How does a binder grip a surface that is partly oily and partly polar? This site, on a cytochrome c domain-containing protein from Vibrionales, has a loop bearing two phenylalanines and an asparagine, beside helices that mix hydrophobic and acidic side chains. Covering it means displacing water from polar groups that then need new partners.

Target sequence: MKTMNHLHVLAFLGLVASMMTFNASAASEIDARHFANGKAKYTQLCRVCHGDKGHGDGPTSASLPHKPANIANKLNGFFASPSSLADDILEGNVEQGMPTWKGTITKQDALDILWYVDSIQ

Starting nanobody: QVQLQESGGGLVQAGGSLRLSCTTSGRSLSDYSMSWFRQAPGEEREFVGAISRRDDTTYYADSVKGRFTISRDNAKNTFYLQMNSLKTEDTAVYYCAAKDLFPRVSPEPKIYWGQGTQVTVSS

Folding the sequences together gives this model.
């Protein structure tokens, strides 16, 4: 008669363990989606000028009228503003060789780009 | 979430020195830009100084330049304010602040505050 209590306890513990994993995977998937978007957009649109790590040393940087920004440095200080930097990305600076990205990417895309660059330092 | 705890406040005579500490828990100190602020009675909270995340570049308010030094020890998760040549106008509650630049990929950085430590400079 004492052996039946161990079987019920083991089944109960298995059910609790299964329920505890559900919420963590949803938050992880959202973060992975933003990272992948930032990486893809940076690679396609930014890396040729800003370099592999966002330092402004990409393969075409020497042919531009001014050195591309070091994005990592712009993110480094206590007063750095991702929202303000994202607006700068969207506006661009055509005279300095930075395209206007407004209409091509969203502000959230620019934030994902900035997060990607920050995360690979 | 990061949690911040200041210590090292107290009573000191003008011309004296005091060292404040800010210990972080939950996440590594190296993930944040760190700053000291202070608030005197009846005044708004005022910037004292900051240290950048990656290259330890320091910045100071004009009122404390040359007297105060900011440093950190990432191995101890501790952020410091060394205060020398203290003046009565340095009397305030001193707050440690940590800035998370990308809290869950947001346009709004998150600033975490300590509870503060009282510094009183007597003449």
């Amino acid at each position: 008669m004492k052996t039946m209590n161990h079987l019920h306890v083991l089944a109960f513990l298995g059910l609790v363990a299964s329920m505890m994993t559900f919420n963590a995977s949803a938050a992880s998937e959202i973060d992975a989606r933003h990272f992948a978007n930032g990486k893809a957009k940076y690679t396609q649109l930014c890396r040729v000028c800003h370099g592999d790590k966002g330092h402004g040393d990409g393969p075409t940087s020497a042919s531009l009228p001014h050195k591309p920004a070091n994005i990592a440095n712009k993110l480094n200080g206590f007063f750095a503003s991702p929202s303000s930097l994202a607006d700068d990305i969207l506006e661009g600076n055509v005279e300095q060789g930075m395209p206007t990205w407004k209409g091509t990417i969203t502000k959230q895309d620019a934030l994902d780009i900035l997060w990607y660059v920050d995360s690979i330092q | 979430q990061v949690q911040l705890q200041e210590s090292g406040g107290g009573l000191v005579q003008a011309g004296g020195s005091l060292r404040l500490s800010c210990t972080t828990s939950g996440r590594s100190l190296s993930d944040y830009s760190m700053s000291w602020f202070r608030q005197a009675p009846g005044e708004e909270r005022e910037f004292v100084g900051a240290i950048s995340r990656r290259d330890d570049t320091t910045y100071y308010a004009d009122s404390v330049k040359g007297r105060f030094t900011i440093s950190r020890d990432n191995a101890k998760n501790t952020f410091y304010l060394q205060m020398n040549s203290l003046k009565t106008e340095d009397t305030a509650v001193y707050y440690c602040a940590a800035k998370d630049l990308f809290p869950r990929v947001s346009p709004e950085p998150k600033i975490y505050w300590g509870q503060g430590t009282q510094v009183t400079v007597s003449s």

All structures and binding effects described here are computed predictions, not measurements. Numbering is sequential along each chain and follows no antibody scheme.

The starting nanobody is our first working design. Its CDR1 and framework meet the target's Phe78 and Phe79, CDR2 makes polar contacts with target Asn76 and Asp118, and CDR3 spans loop and helices.

Problem: What happens with leucine in place of Arg54, arginine in place of Ala97 and glutamine in place of Val105?

Solution: The mutant scores far below the working design, and no reliable complex is predicted. Binder Arg54 normally forms a salt bridge with target Asp118 and a hydrogen bond to the target backbone at Ala72. Leucine's side chain can do neither, though arginine at 97 might also crowd target Phe78.

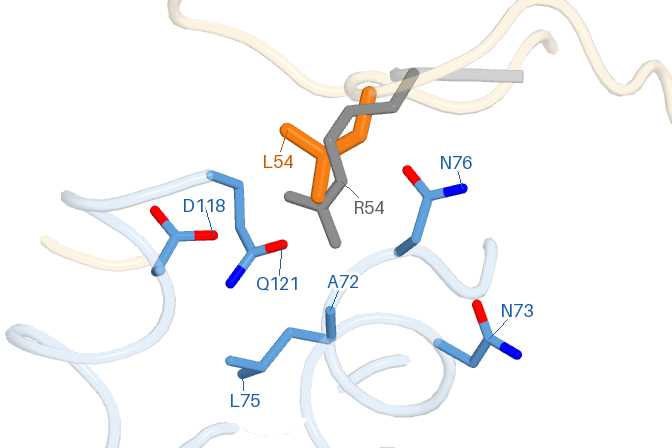
Leucine in place of Arg54 near target Ala72, Asn76 and Asp118, with the old side chain gray, the new one orange and target residues blue. The close-ups each come from a single predicted structure, whose polar contacts are dashed; the text counts only contacts that most of the models share.

Problem: How about tyrosine in place of Ser33 and methionine in place of Ser35?

Solution: Predicted affinity decreases, and the binding geometry becomes uncertain. Both CDR1 serines lie against target Phe78, so enlarging them together may leave its ring too little room.

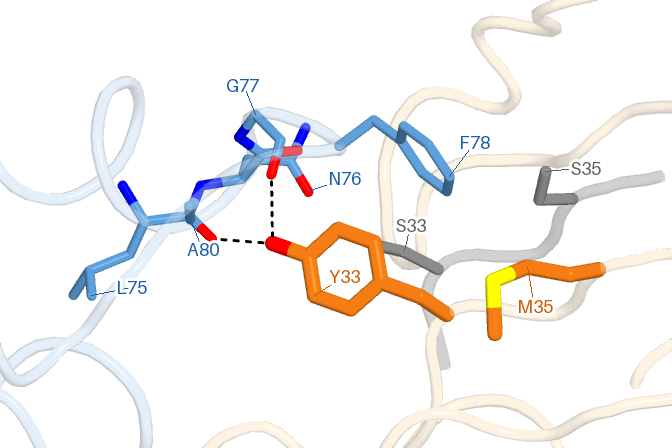
Tyrosine in place of Ser33 and methionine in place of Ser35, near target Asn76 and Phe78.

Problem: What follows from glutamate in place of Lys99, tyrosine in place of Arg104 and isoleucine in place of Val105?

Solution: This CDR3 mutant greatly underperforms in silico, with no dependable placement. Binder Lys99 donates hydrogen bonds to the target backbone at Phe78 and Ala80, which charged glutamate cannot do. The other two positions make little contact, so the charge reversal is the likeliest cause.

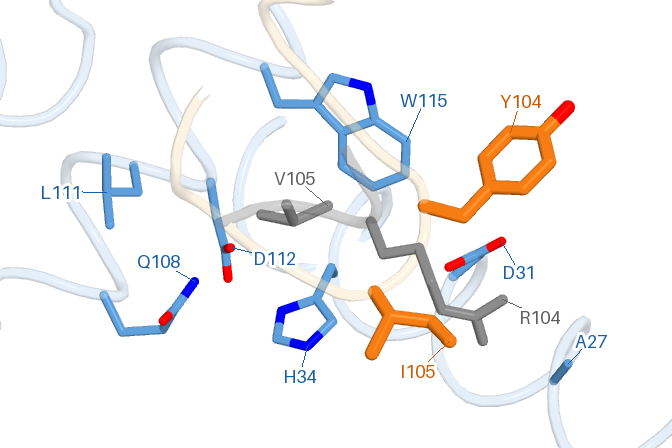
Isoleucine in place of Val105 and tyrosine in place of Arg104, overlaid on the earlier design's pose near target Asp31, His34 and Trp115.

Problem: What of proline in place of Ser33, glycine in place of Ser52 and serine in place of Pro109?

Solution: The mutant outperforms the working design in silico, and all three edits carry forward. Binder Pro33 trades a hydrogen bond to the backbone of target Asn76 for packing across Gly77 and Phe78. That phenyl ring gains binder Ile111 as a neighbor and loses Ala50. Since positions 52 and 109 now only graze the target, proline plausibly helps, although its effect is not isolated.

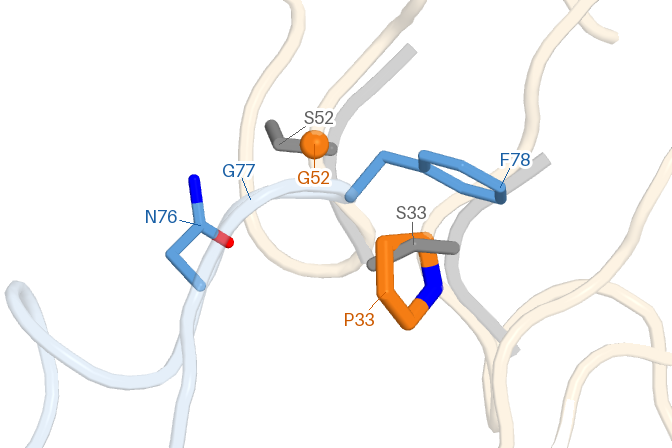
Proline in place of Ser33 and glycine in place of Ser52, beside target Asn76, Gly77 and Phe78.

Problem: How does CDR3 respond to tryptophan in place of Lys99 and isoleucine in place of Leu101?

Solution: Predicted affinity decreases sharply, and no convincing complex emerges. Tryptophan's bulky ring probably cannot reproduce lysine's slender reach to the target backbone.

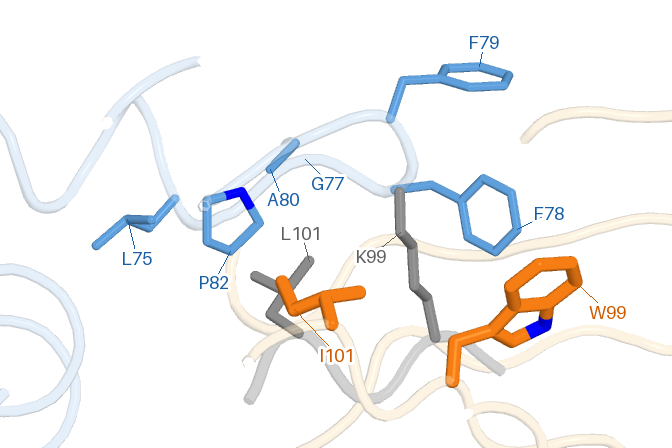
Tryptophan in place of Lys99 and isoleucine in place of Leu101, near target Phe78, Ala80 and Pro82.

Problem: And tyrosine in place of Leu101, with asparagine in place of Glu108?

Solution: The mutant scores about level with the working design, which stays. Tyrosine keeps leucine's contacts with target Leu75, Ala80 and Pro82 and adds hydrogen bonds to the target backbone at Asn76 and Gly77. Asparagine loses only a faint contact with target Ser83. The new bonds may merely repay the cost of displacing water.

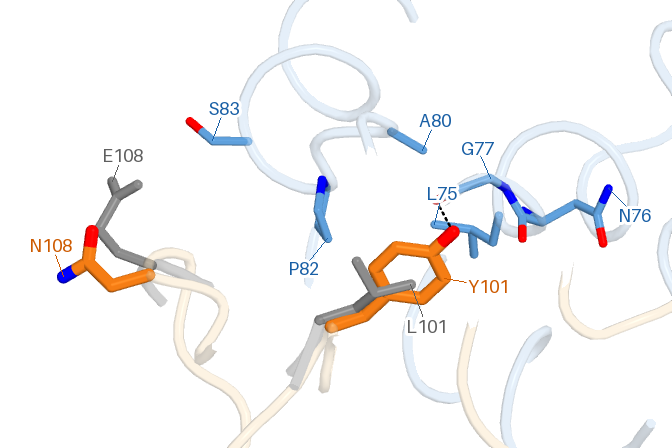
Tyrosine in place of Leu101 and asparagine in place of Glu108, near target Asn76, Gly77, Pro82 and Ser83.

Problem: What do you expect from tyrosine in place of Ser35 and glutamine in place of Asp55?

Solution: The pair underperforms in silico. Tyrosine gains a hydrogen bond to the backbone of target Phe78, but glutamine loses aspartate's bond to target Asn76. The nanobody shifts, and its framework Phe37 leaves target Phe78, suggesting that the added bulk unseats it.

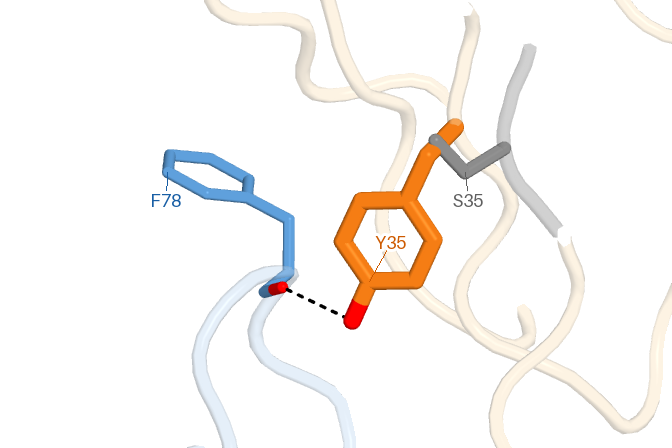
Tyrosine in place of Ser35, beside target Phe78.

Problem: Where do isoleucine in place of Pro33 and serine in place of Phe102 take us?

Solution: The mutant scores far below the working design and cannot be placed reliably. Binder Phe102 covers target Leu75, Pro82, Leu114 and Trp115, a hydrophobic patch that serine is probably too small and polar to fill. Isoleucine may also fit poorly against the loop.

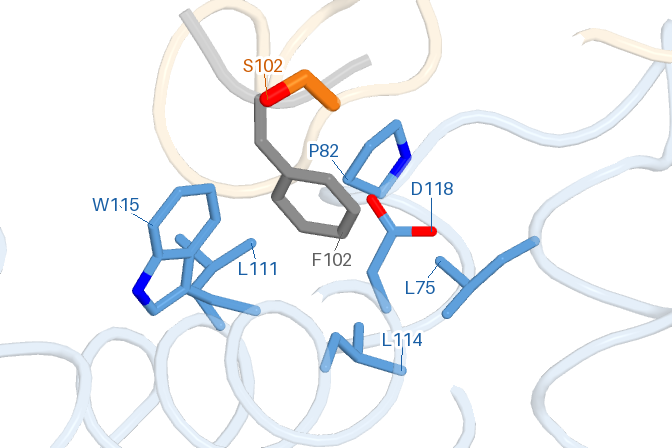
Serine in place of Phe102, facing target Leu75, Pro82, Leu114 and Trp115.

Problem: What about alanine in place of Pro33 and isoleucine in place of Leu101?

Solution: Predicted affinity holds roughly steady, and neither edit is kept. Alanine still meets target Phe78 and isoleucine still meets target Ala80 and Pro82, though each sheds a contact. This tolerance of isoleucine points to tryptophan at 99 as the trouble in their earlier pairing.

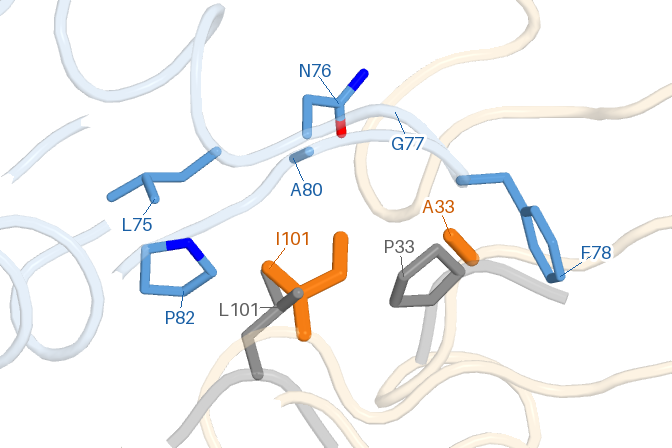
Alanine in place of Pro33 and isoleucine in place of Leu101, near target Phe78, Ala80 and Pro82.

Problem: How do threonine in place of Pro33 and valine in place of binder Ile111 fare?

Solution: They underperform heavily in silico, leaving no trustworthy bound structure. Both original residues touch target Phe78. Branched threonine may crowd that ring while shorter valine may withdraw from it, but the effects cannot be separated.

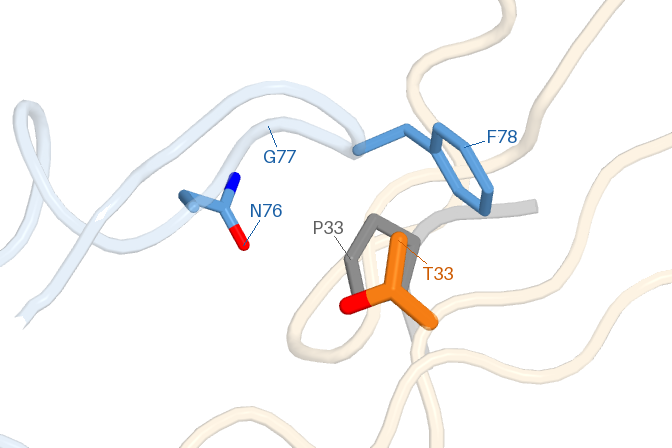
Threonine in place of Pro33, beside target Asn76, Gly77 and Phe78.

Problem: What comes of alanine in place of Arg54, serine in place of Leu101 and threonine in place of Ser109?

Solution: Predicted affinity decreases steeply. Alanine gives up arginine's bonds to target Ala72 and Asp118, while serine loses target Leu75 and Ala80. Threonine still just brushes target Pro82, so the two shortened side chains are the likelier causes.

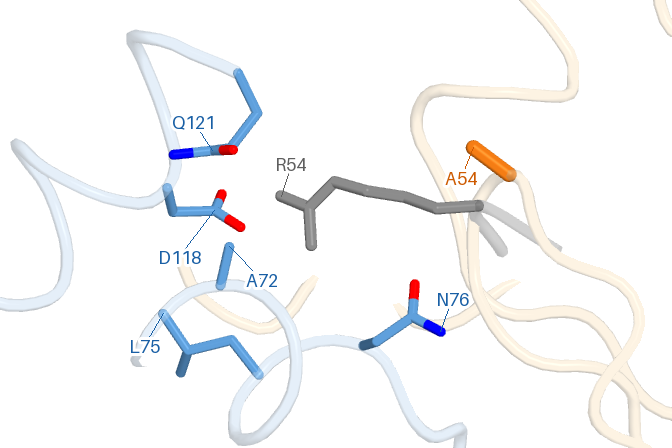
Alanine in place of Arg54, near target Ala72, Asp118 and Gln121.

Problem: What if we put serine in place of Gly52 and glycine in place of Val105?

Solution: The mutant scores above the working design and replaces it. The restored CDR2 serine rests against target Asn76, as binder Arg54 now does, which may explain the gain. Position 105 has no lasting contact before or after, so contacts cannot account for any contribution it makes.

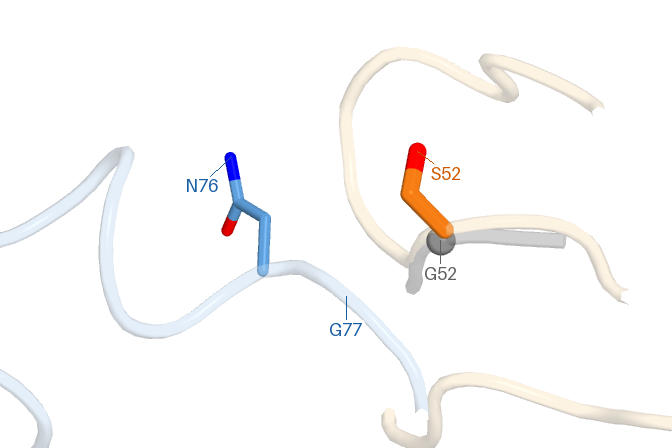
Serine in place of Gly52, beside target Asn76 and Gly77.

Problem: What is the effect of glycine in place of Asp55 and valine in place of Leu101?

Solution: Predicted affinity decreases. Valine reaches only target Pro82, and glycine loses a marginal contact with target Asn76. CDR2 gains hydrogen bonds elsewhere, but binder Arg54 loses its salt bridge to target Asp118. That loss and the thinner packing probably outweigh the gains.

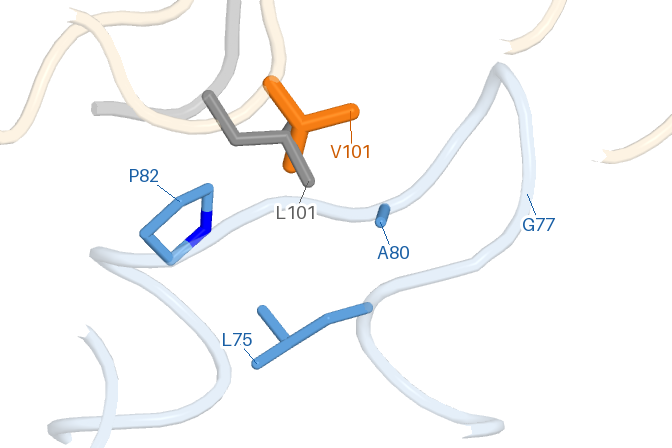
Valine in place of Leu101, near target Leu75, Ala80 and Pro82.

Problem: How would tyrosine in place of Arg53 and isoleucine in place of Ala97 do?

Solution: This mutant scores far below the working design. Tyrosine swaps arginine's salt bridge with target Asp118 for a hydrogen bond and loses its bonds to the target backbone. Isoleucine touches target Phe78, but binder Ile111 no longer does, and binder Pro33 and Leu101 also lose contacts. Either bulky replacement could be disturbing the fit.

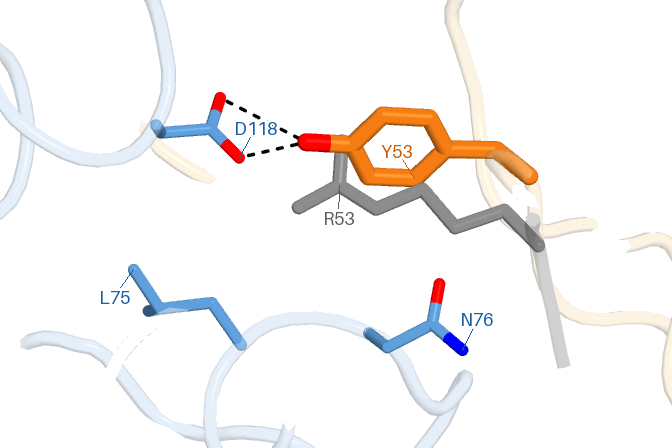
Tyrosine in place of Arg53, near target Leu75, Asn76 and Asp118.

Problem: What happens with asparagine in place of Arg53 and valine in place of Pro107?

Solution: Predicted affinity increases, and both edits are kept. Asparagine makes no lasting target contact, so arginine at 53 appears dispensable here. Valine reaches target Leu111, which proline was no longer holding, while binder Ser52 and Glu108 gain hydrogen bonds to target Asn76 and Ser83, respectively. Together these may outweigh the lost salt bridge.

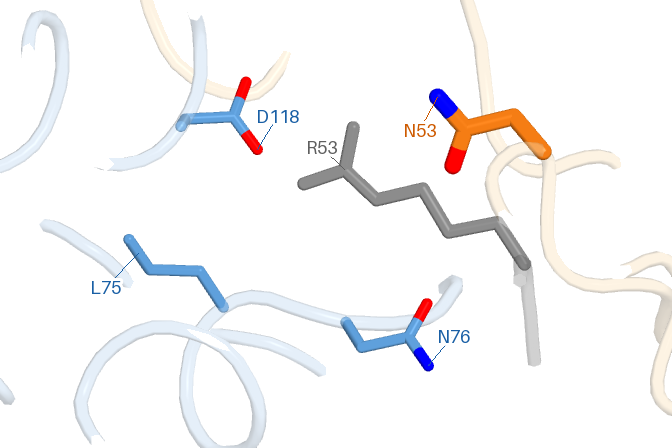
Asparagine in place of Arg53, near target Leu75, Asn76 and Asp118.

This last mutant is the best overall and scores far above the start. It carries proline at 33, asparagine at 53, glycine at 105, valine at 107 and serine at 109.

Final sequence: QVQLQESGGGLVQAGGSLRLSCTTSGRSLSDYPMSWFRQAPGEEREFVGAISNRDDTTYYADSVKGRFTISRDNAKNTFYLQMNSLKTEDTAVYYCAAKDLFPRGSVESKIYWGQGTQVTVSS

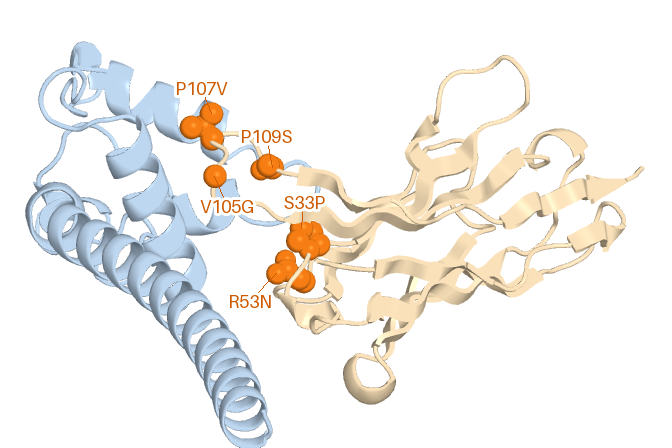
The final complex, with the target pale blue, the binder pale orange and side chains that differ from the start as orange spheres.

What, then, does this target want? Because edits came in groups, the preferences are inferences. Around target Phe78, the predictions favor a compact binder residue at 33, such as proline or alanine, with small Ser35 and Ala97 and hydrophobic Phe37 and Ile111. Binder Phe47 covers the neighboring target Phe79.

For polar contacts, they favor binder Lys99 at the loop backbone, Ser52 at target Asn76 and Arg54 at target Asp118. Across the remaining hydrophobic surface, they favor binder Phe102, a side chain at least as large as leucine at 101, and Val107.

The predictions disfavor mutants that add bulk at 33, 35 or 97, shrink 101 or 102, or remove the positive charge at 54 or 99. Extra hydrogen bonds alone do not ensure higher predicted affinity, especially when packing is lost in making them.